# Redesigning a helical minibinder against a clostridial protein

A cysteine, flanked by glutamates on one side and leucines on the other, lay at the heart of the site studied here. It belonged to a carboxymuconolactone decarboxylase family protein from Clostridia, the target of an 88-residue minibinder. Every structure and every verdict on binding below came from computation rather than experiment.

Target sequence: MEELQNTTPSEKFEAVIKEYLQQGKEKLEKDLAGTREAIKLIAKDKTKNFMRTMDMGLSEEERNCLSALIITSMYQSFCYGYGIGKIEGDTKQKVCL

Starting binder sequence: GRLVRRLERKFEEAKKEDNSALIQVTIEIAEAVLRVRKGPERAKEPAREVRRALEERGKFYSAEVLTLLGKFLLLRLKGAEAEAAAAQ

Predicted starting complex, target first:
Amino acid sequence: MEELQNTTPSEKFEAVIKEYLQQGKEKLEKDLAGTREAIKLIAKDKTKNFMRTMDMGLSEEERNCLSALIITSMYQSFCYGYGIGKIEGDTKQKVCL
Amino acid sequence: GRLVRRLERKFEEAKKEDNSALIQVTIEIAEAVLRVRKGPERAKEPAREVRRALEERGKFYSAEVLTLLGKFLLLRLKGAEAEAAAAQ
């Protein structure tokens, strides 16, 4: 059995995350339309809350960019959770990445 | 302004390189936003905090997230400079 000593922890992390990000994106796109819409609604609400809390206005372009940032961040977080949950479900072992 | 154009160019070049370059440019933009909004002295501590956070945590963000963060901060920098100019 070959050792995996040629790969740093950071490189192993990147490889695992890349695969699960892709799998999670496919899942969101194909099977989880309700989840996608919930994420968009949450991002819209968080953008509005940001404007109220900071007592500042954002231009339309700034609002759209902030909403996209929140949506994309939530998609990435979903993909981490999806990947970790899949590994733990398949192996019955705790993932500590 | 000249600062915004310079940072926009650095941002576009960083997008072609890698996430490490994106992280560094994003830090520079955030520091610039802080200096324009708070002034150089009051921006020192928040700028150190932002740099530390992004240097430690930025590796966990996708290039897409870093790109959107940088775009948002550039928009904020443009707005902050416009506000400062209007107050003159």

In the starting model, the binder's fourth helix laid Val65, Leu68, Leu69, Lys71, Phe72 and Leu75 along the target helix running from Glu61 to Thr72. Binder Arg76 touched target Leu58 and formed a salt bridge with target Glu62. At the other end, binder Phe60 rested against target Phe13 and made backbone hydrogen bonds to target Gln76 and Tyr80, while binder Ser62 also bonded to Gln76 through the backbone.

Each design was made from the running best, initially this binder, and compared with it. All replacements were in the binder.

## Val65→Ala + Lys71→Arg

This design was predicted to bind worse. Valine had rested against target Thr72, whereas alanine only grazed it and its neighbors, probably leaving a gap. Arginine kept the lysine's contact with target Cys65. Binder Phe72 gained target Leu58, but binder Leu75 lost Cys65.

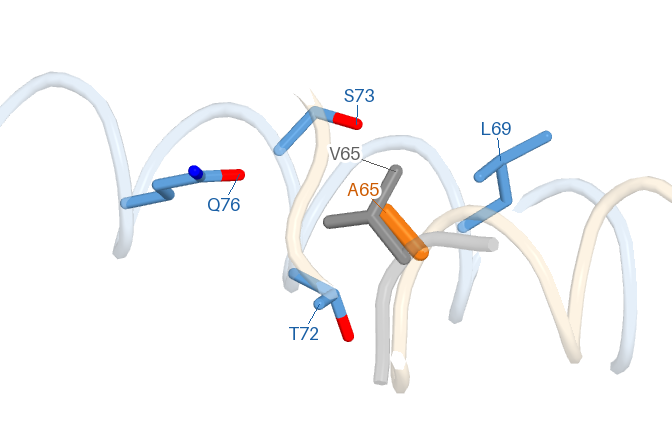
Val65→Ala beside target Leu69, Thr72, Ser73 and Gln76, with the old side chain gray, the new one orange and target residues blue. Each close-up shows one of several predicted models, with close polar atoms joined by dashes; the discussion ignores those that don't recur across predictions.

## Glu64→Arg + Phe72→Leu + Leu75→His

The calculation strongly disfavored this design and found no reliable binding arrangement. Binder Phe72 had covered target Glu62 and Leu66, and binder Leu75 had lain across target Glu61, Glu62 and Cys65. A smaller leucine and a polar histidine may have weakened that cover, alongside a charge reversal at the interface edge.

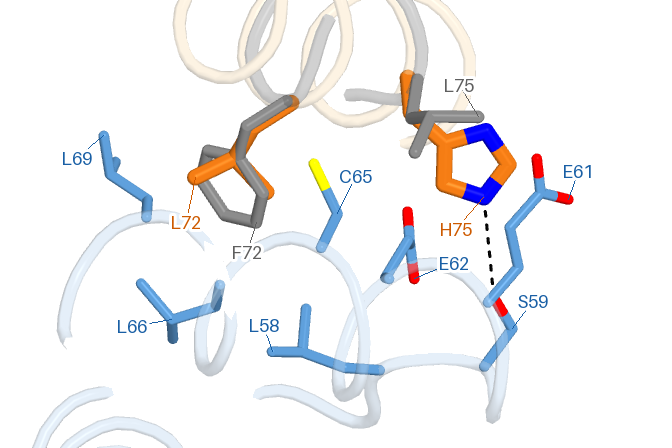
Phe72→Leu and Leu75→His near target Glu61, Glu62, Cys65 and Leu66.

## Phe60→Met + Tyr61→Asn + Phe72→Tyr

This combination ranked far lower, and its placement on the target was uncertain. It removed two aromatic rings near target Gln76 and added a hydroxyl to the ring facing target Leu66. Burying a hydroxyl without a partner is costly, although that effect was not isolated.

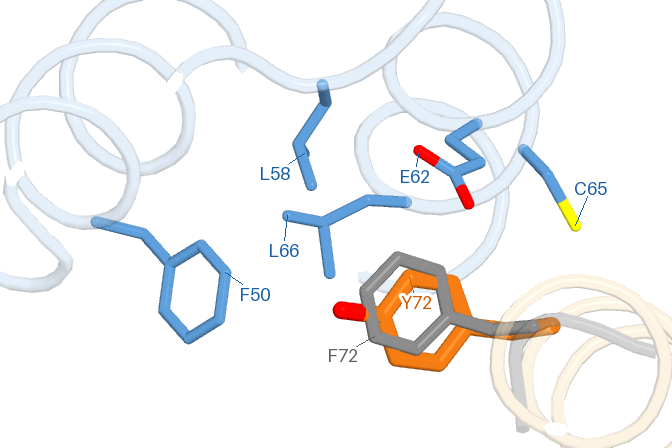
Phe72→Tyr among target Phe50, Leu58, Glu62, Cys65 and Leu66.

## Phe60→Leu + Tyr61→Phe + Glu64→Met

The predicted effect was negative. Binder Leu60 retained the backbone hydrogen bond to target Gln76 but lost target Phe13 and Tyr80. Phe61 brushed Gln76 as the tyrosine had, and Met64 settled against target Thr72. That added contact apparently did not offset the losses.

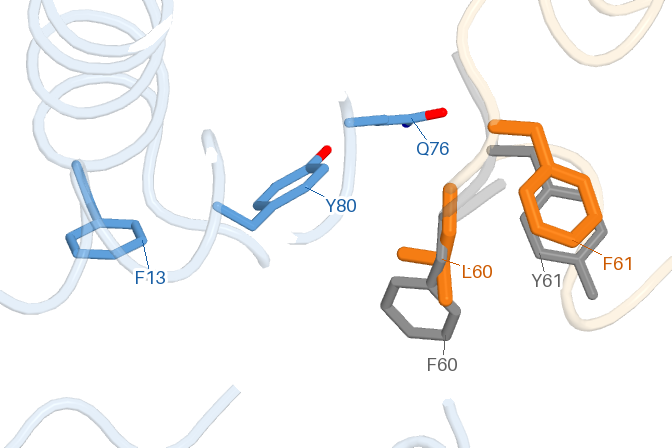
Phe60→Leu and Tyr61→Phe near target Phe13, Gln76 and Tyr80.

## Phe60→Lys + Glu64→Tyr + Leu69→Val

This was a much poorer predicted binder, with no dependable model of the complex. Lysine put a charge where a ring had met target Phe13, and valine shortened the side chain reaching target Leu69. Either could have cost hydrophobic contact, and the bulky Tyr64 may have contributed.

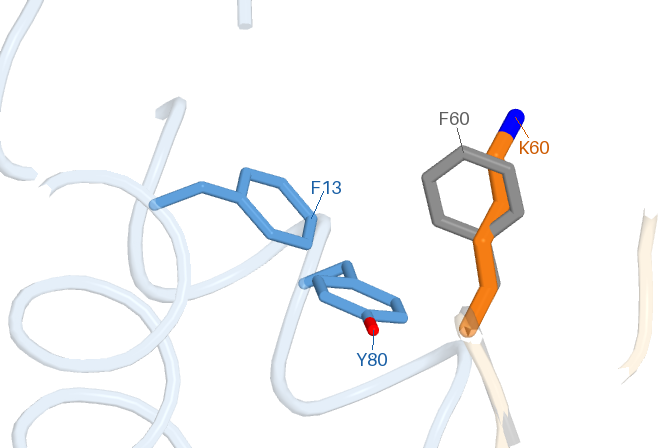
Phe60→Lys, laid onto the earlier design's pose, with target Phe13 and Tyr80.

## Leu69→Gln + Leu75→Gly

The pair was predicted to bind far worse, and no clear pose emerged. Glutamine brought a polar amide to target Leu69, while glycine removed the side chain covering target Cys65. Glycine also tends to destabilize helices, so the fold itself may have suffered.

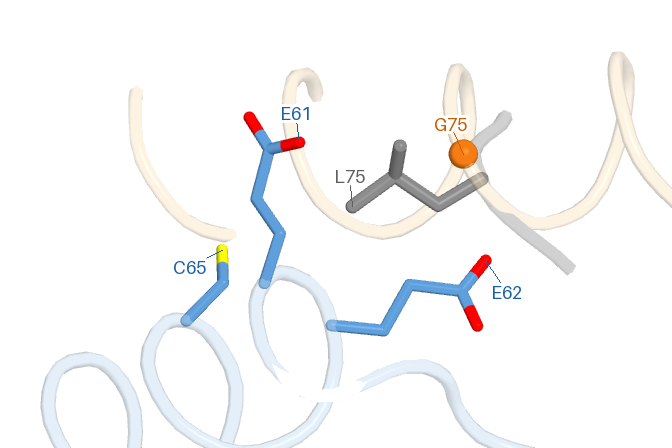
Leu75→Gly opposite target Glu61, Glu62 and Cys65.

## Leu69→Ile + Arg76→Phe

This design ranked much lower and could not be placed reliably. Phenylalanine could not reproduce the arginine's salt bridge with target Glu62. Isoleucine kept the hydrophobic character facing target Leu69 but branched closer to the backbone, which may have spoiled the fit. Their separate effects were unknown.

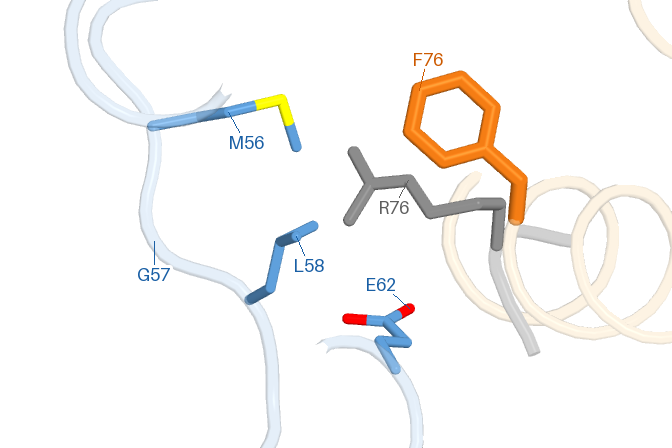
Arg76→Phe near target Met56, Gly57, Leu58 and Glu62.

## Leu68→Phe + Leu69→Phe + Leu75→Met

The calculation disfavored this design, whose pose was also doubtful. The three leucines had fitted along the target helix, with binder Leu68 nestled among target Ala68, Leu69 and Thr72. All the replacements were hydrophobic, suggesting that shape mattered as well as chemistry.

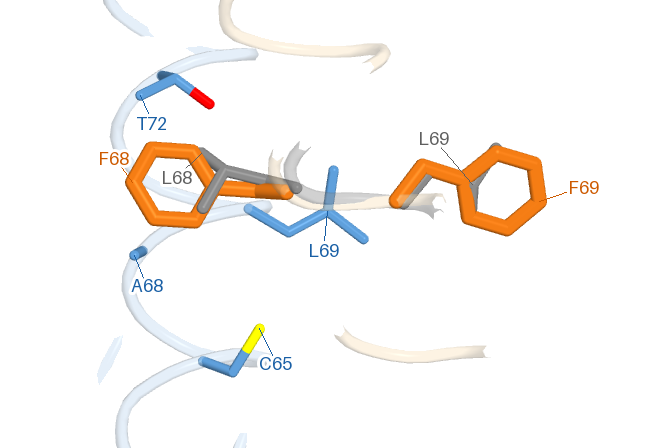
Leu68→Phe and Leu69→Phe facing target Cys65, Ala68, Leu69 and Thr72.

## Phe60→Asn + Val65→Met + Arg76→Thr

The predicted effect was strongly negative, and the complex was left unresolved. The design gave up the ring beside target Phe13 and the charge paired with target Glu62, while lengthening the side chain against target Thr72. Disturbing both ends and the middle left no single identifiable cause.

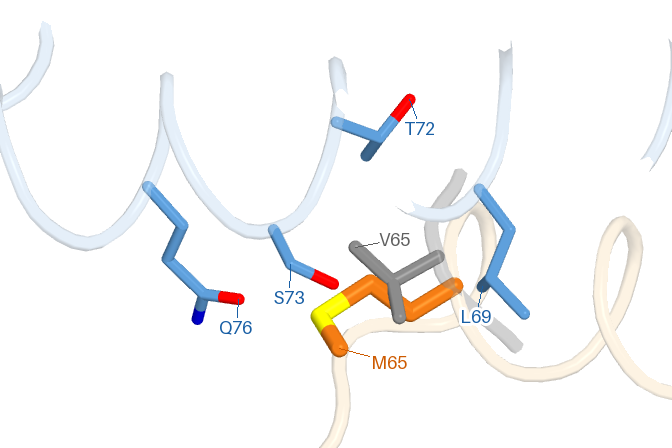
Val65→Met beside target Leu69, Thr72, Ser73 and Gln76.

## Thr26→Val + Val33→Leu + Val65→Tyr

This design was predicted to bind much worse and lacked a credible pose. Binder positions 26 and 33, in the second helix, had made no lasting target contact. Tyrosine crowding the valine's place against target Thr72 was the more direct explanation, though altered binder packing remained possible.

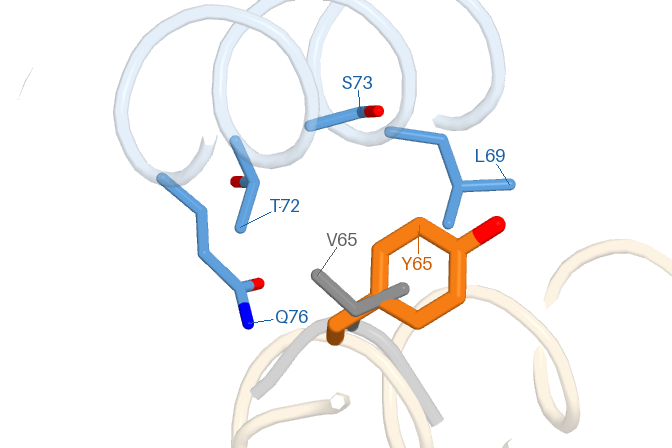
Val65→Tyr beside target Leu69, Thr72, Ser73 and Gln76.

## Phe60→Trp + Tyr61→Arg + Leu75→Arg

This set ranked far lower, with the binder's position undetermined. It enlarged the ring near target Phe13 and introduced two positive charges. Arginine at binder position 75 might seem suited to target Glu61 and Glu62, but it displaced a leucine that also covered target Cys65, possibly the more valuable role.

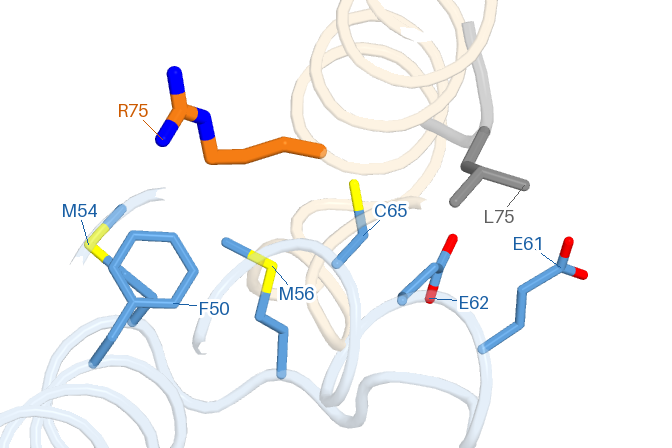
Leu75→Arg, laid onto the earlier design's pose, near target Glu61, Glu62 and Cys65.

## Ser62→His + Leu68→Ile

The result was a far poorer predicted binder without a settled pose. Histidine added bulk to the binder loop that hydrogen-bonded to target Gln76. Isoleucine changed the branching of the side chain amid target Ala68, Leu69 and Thr72. Either might have disturbed a close fit.

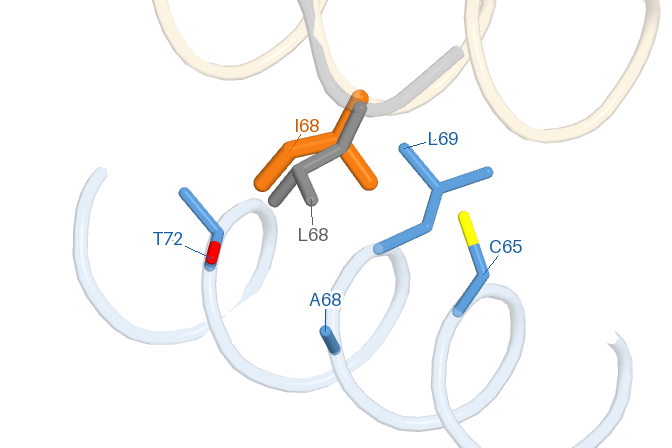
Leu68→Ile facing target Cys65, Ala68, Leu69 and Thr72.

## Glu64→His + Leu68→Met

This pair was heavily disfavored, and no trustworthy complex was obtained. Binder Glu64 had only skimmed target Thr72, whereas binder Leu68 was central. Flexible, unbranched methionine may have filled the leucine's niche poorly, though histidine could not be excluded as a cause.

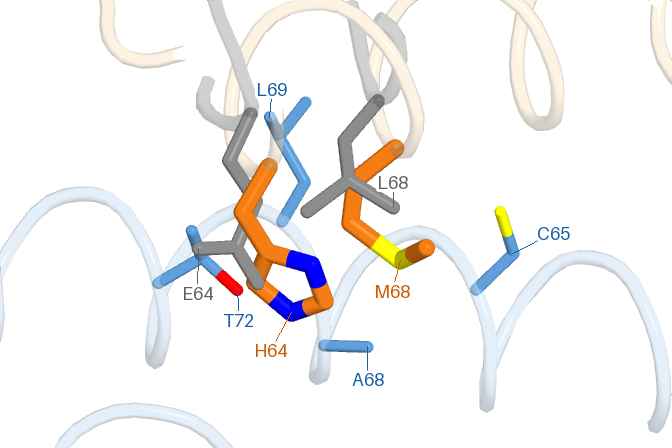
Leu68→Met and Glu64→His near target Cys65, Ala68, Leu69 and Thr72.

## Glu56→Arg + Tyr61→Leu + Gly79→Lys

This design was predicted to bind better and became the running best, carrying all three replacements forward. Binder Gly79 had made no steady contact, but lysine formed a salt bridge with target Glu62 and a hydrogen bond to the backbone of target Gly57. Arg56 stayed clear of the target, and Leu61 only brushed target Gln76, as before. The lysine, whose amine suited both acceptors, was the likeliest contributor but was not tested alone.

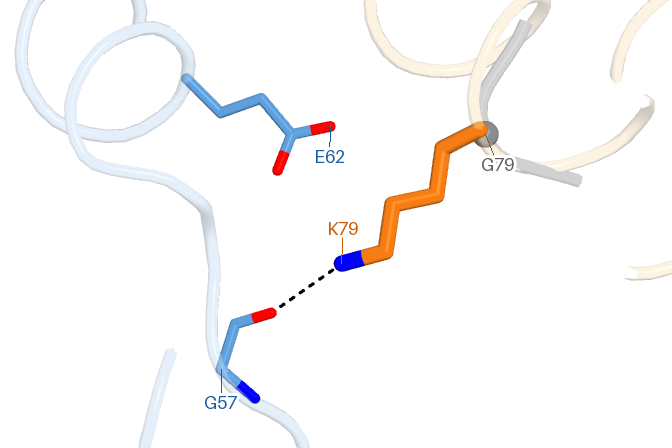
Gly79→Lys with target Gly57 and Glu62.

## Val65→Tyr + Phe72→Ser

These replacements ranked far below the new running best and gave no convincing pose. Serine removed the ring covering target Glu62, Cys65 and Leu66, while tyrosine again put bulk against target Thr72. A cavity at one position and crowding at the other were plausible causes.

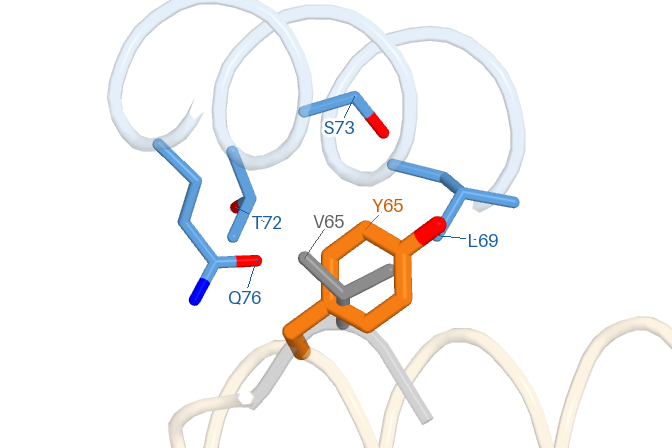
Val65→Tyr near target Leu69, Thr72, Ser73 and Gln76.

## Phe60→Trp + Arg76→Trp

The calculation strongly favored this design, and both tryptophans entered the running best. Binder Trp60 simply kept the backbone hydrogen bond to target Gln76. Position 76 exchanged its contacts with target Leu58 and Glu62 for a hydrophobic cluster of target Phe50, Met54 and Met56, well suited to a broad indole ring. Binder Lys79 gained contact with Met56 and Leu58, while binder Phe72 lost Glu62.

The contacts pointed to Trp76, although the pair was not separated. Unlike the earlier designs that removed Arg76, this one had Lys79 to pair with Glu62, which may have made the arginine dispensable.

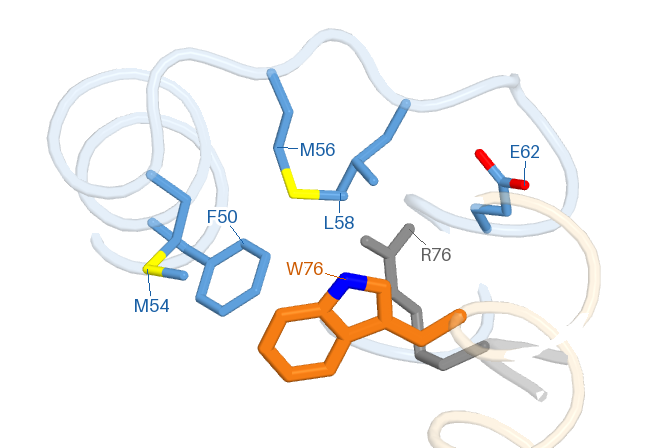
Arg76→Trp among target Phe50, Met54, Met56, Leu58 and Glu62.

## Ala30→Ser + Arg37→Leu

Predicted binding was essentially unchanged, so neither replacement was kept. Both lay in the binder's second helix. Position 30 remained out of contact, and leucine lost the arginine's faint touch on target Met54 and Met56. Binder Trp60 gained target Tyr80 and binder Lys71 gained target Cys65, without evident benefit.

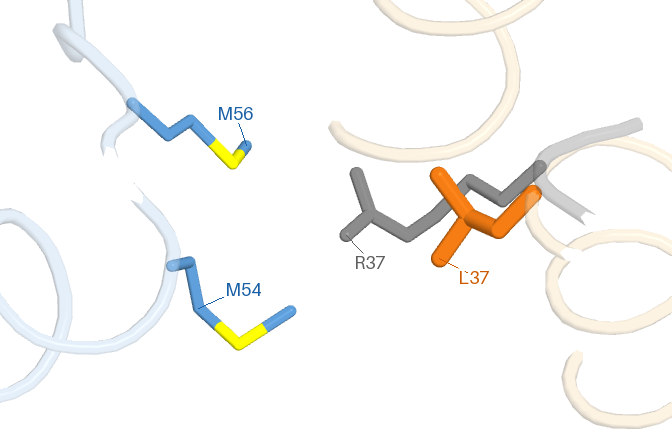
Arg37→Leu near target Met54 and Met56.

## Val65→Ala + Leu68→Met + Leu75→Ala

This design was predicted to bind far worse, and its docking was uncertain. The alanines shortened side chains against target Thr72 and Cys65, while methionine reshaped the contact between them. The earlier gains apparently could not compensate for a thinner hydrophobic center.

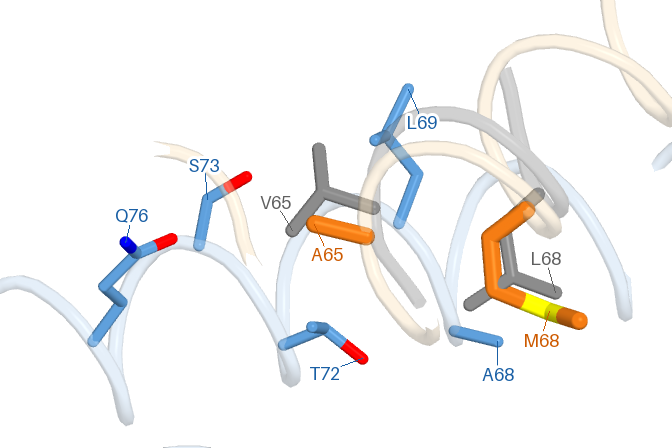
Leu68→Met and Val65→Ala facing target Ala68, Leu69, Thr72 and Ser73.

## Glu64→Ser + Leu69→Tyr + Leu75→Asn

The predicted effect was large and negative, with no well-defined complex. Serine removed only light contacts with target Lys25 and Thr72. More probably, tyrosine fitted poorly against target Leu69, or the short, polar asparagine failed to cover target Cys65.

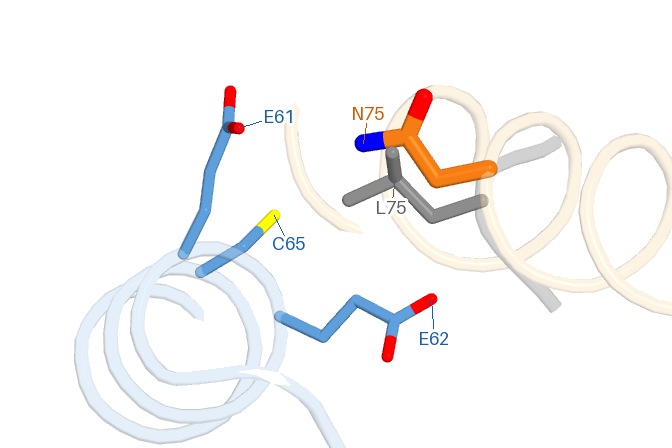
Leu75→Asn opposite target Glu61, Glu62 and Cys65.

## The final design and what the target favors

The best design carried Glu56→Arg + Phe60→Trp + Tyr61→Leu + Arg76→Trp + Gly79→Lys. It was predicted to bind far better than the starting binder, and its interface was modelled with confidence.

Final binder sequence: GRLVRRLERKFEEAKKEDNSALIQVTIEIAEAVLRVRKGPERAKEPAREVRRALERRGKWLSAEVLTLLGKFLLLWLKKAEAEAAAAQ

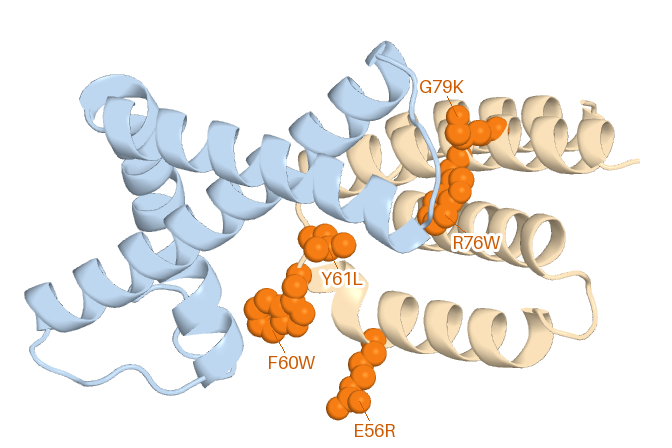
The final complex, with the target pale blue, the binder pale orange and side chains that differ from the start shown as orange spheres.

The predictions favored a closely fitted hydrophobic stripe on the binder's fourth helix: compact Val65 against target Thr72, Leu68 and Leu69 around target Leu69, aromatic Phe72 against target Phe50, Cys65 and Leu66, and Leu75 across target Glu61, Glu62 and Cys65. Every design that altered this stripe ranked lower, although each contained other replacements as well. Shrinking, enlarging or adding polarity to these side chains was best avoided, and even isoleucine and methionine appeared only in disfavored designs.

The predicted gains accompanied an extension of that stripe, with a large aromatic at binder position 76 for target Phe50, Met54 and Met56, and a long cationic side chain at 79 for target Glu62 and the Gly57 backbone. At the opposite end, the predictions favored keeping an aromatic residue at binder position 60 and serine at 62, preserving their backbone hydrogen bonds to target Gln76.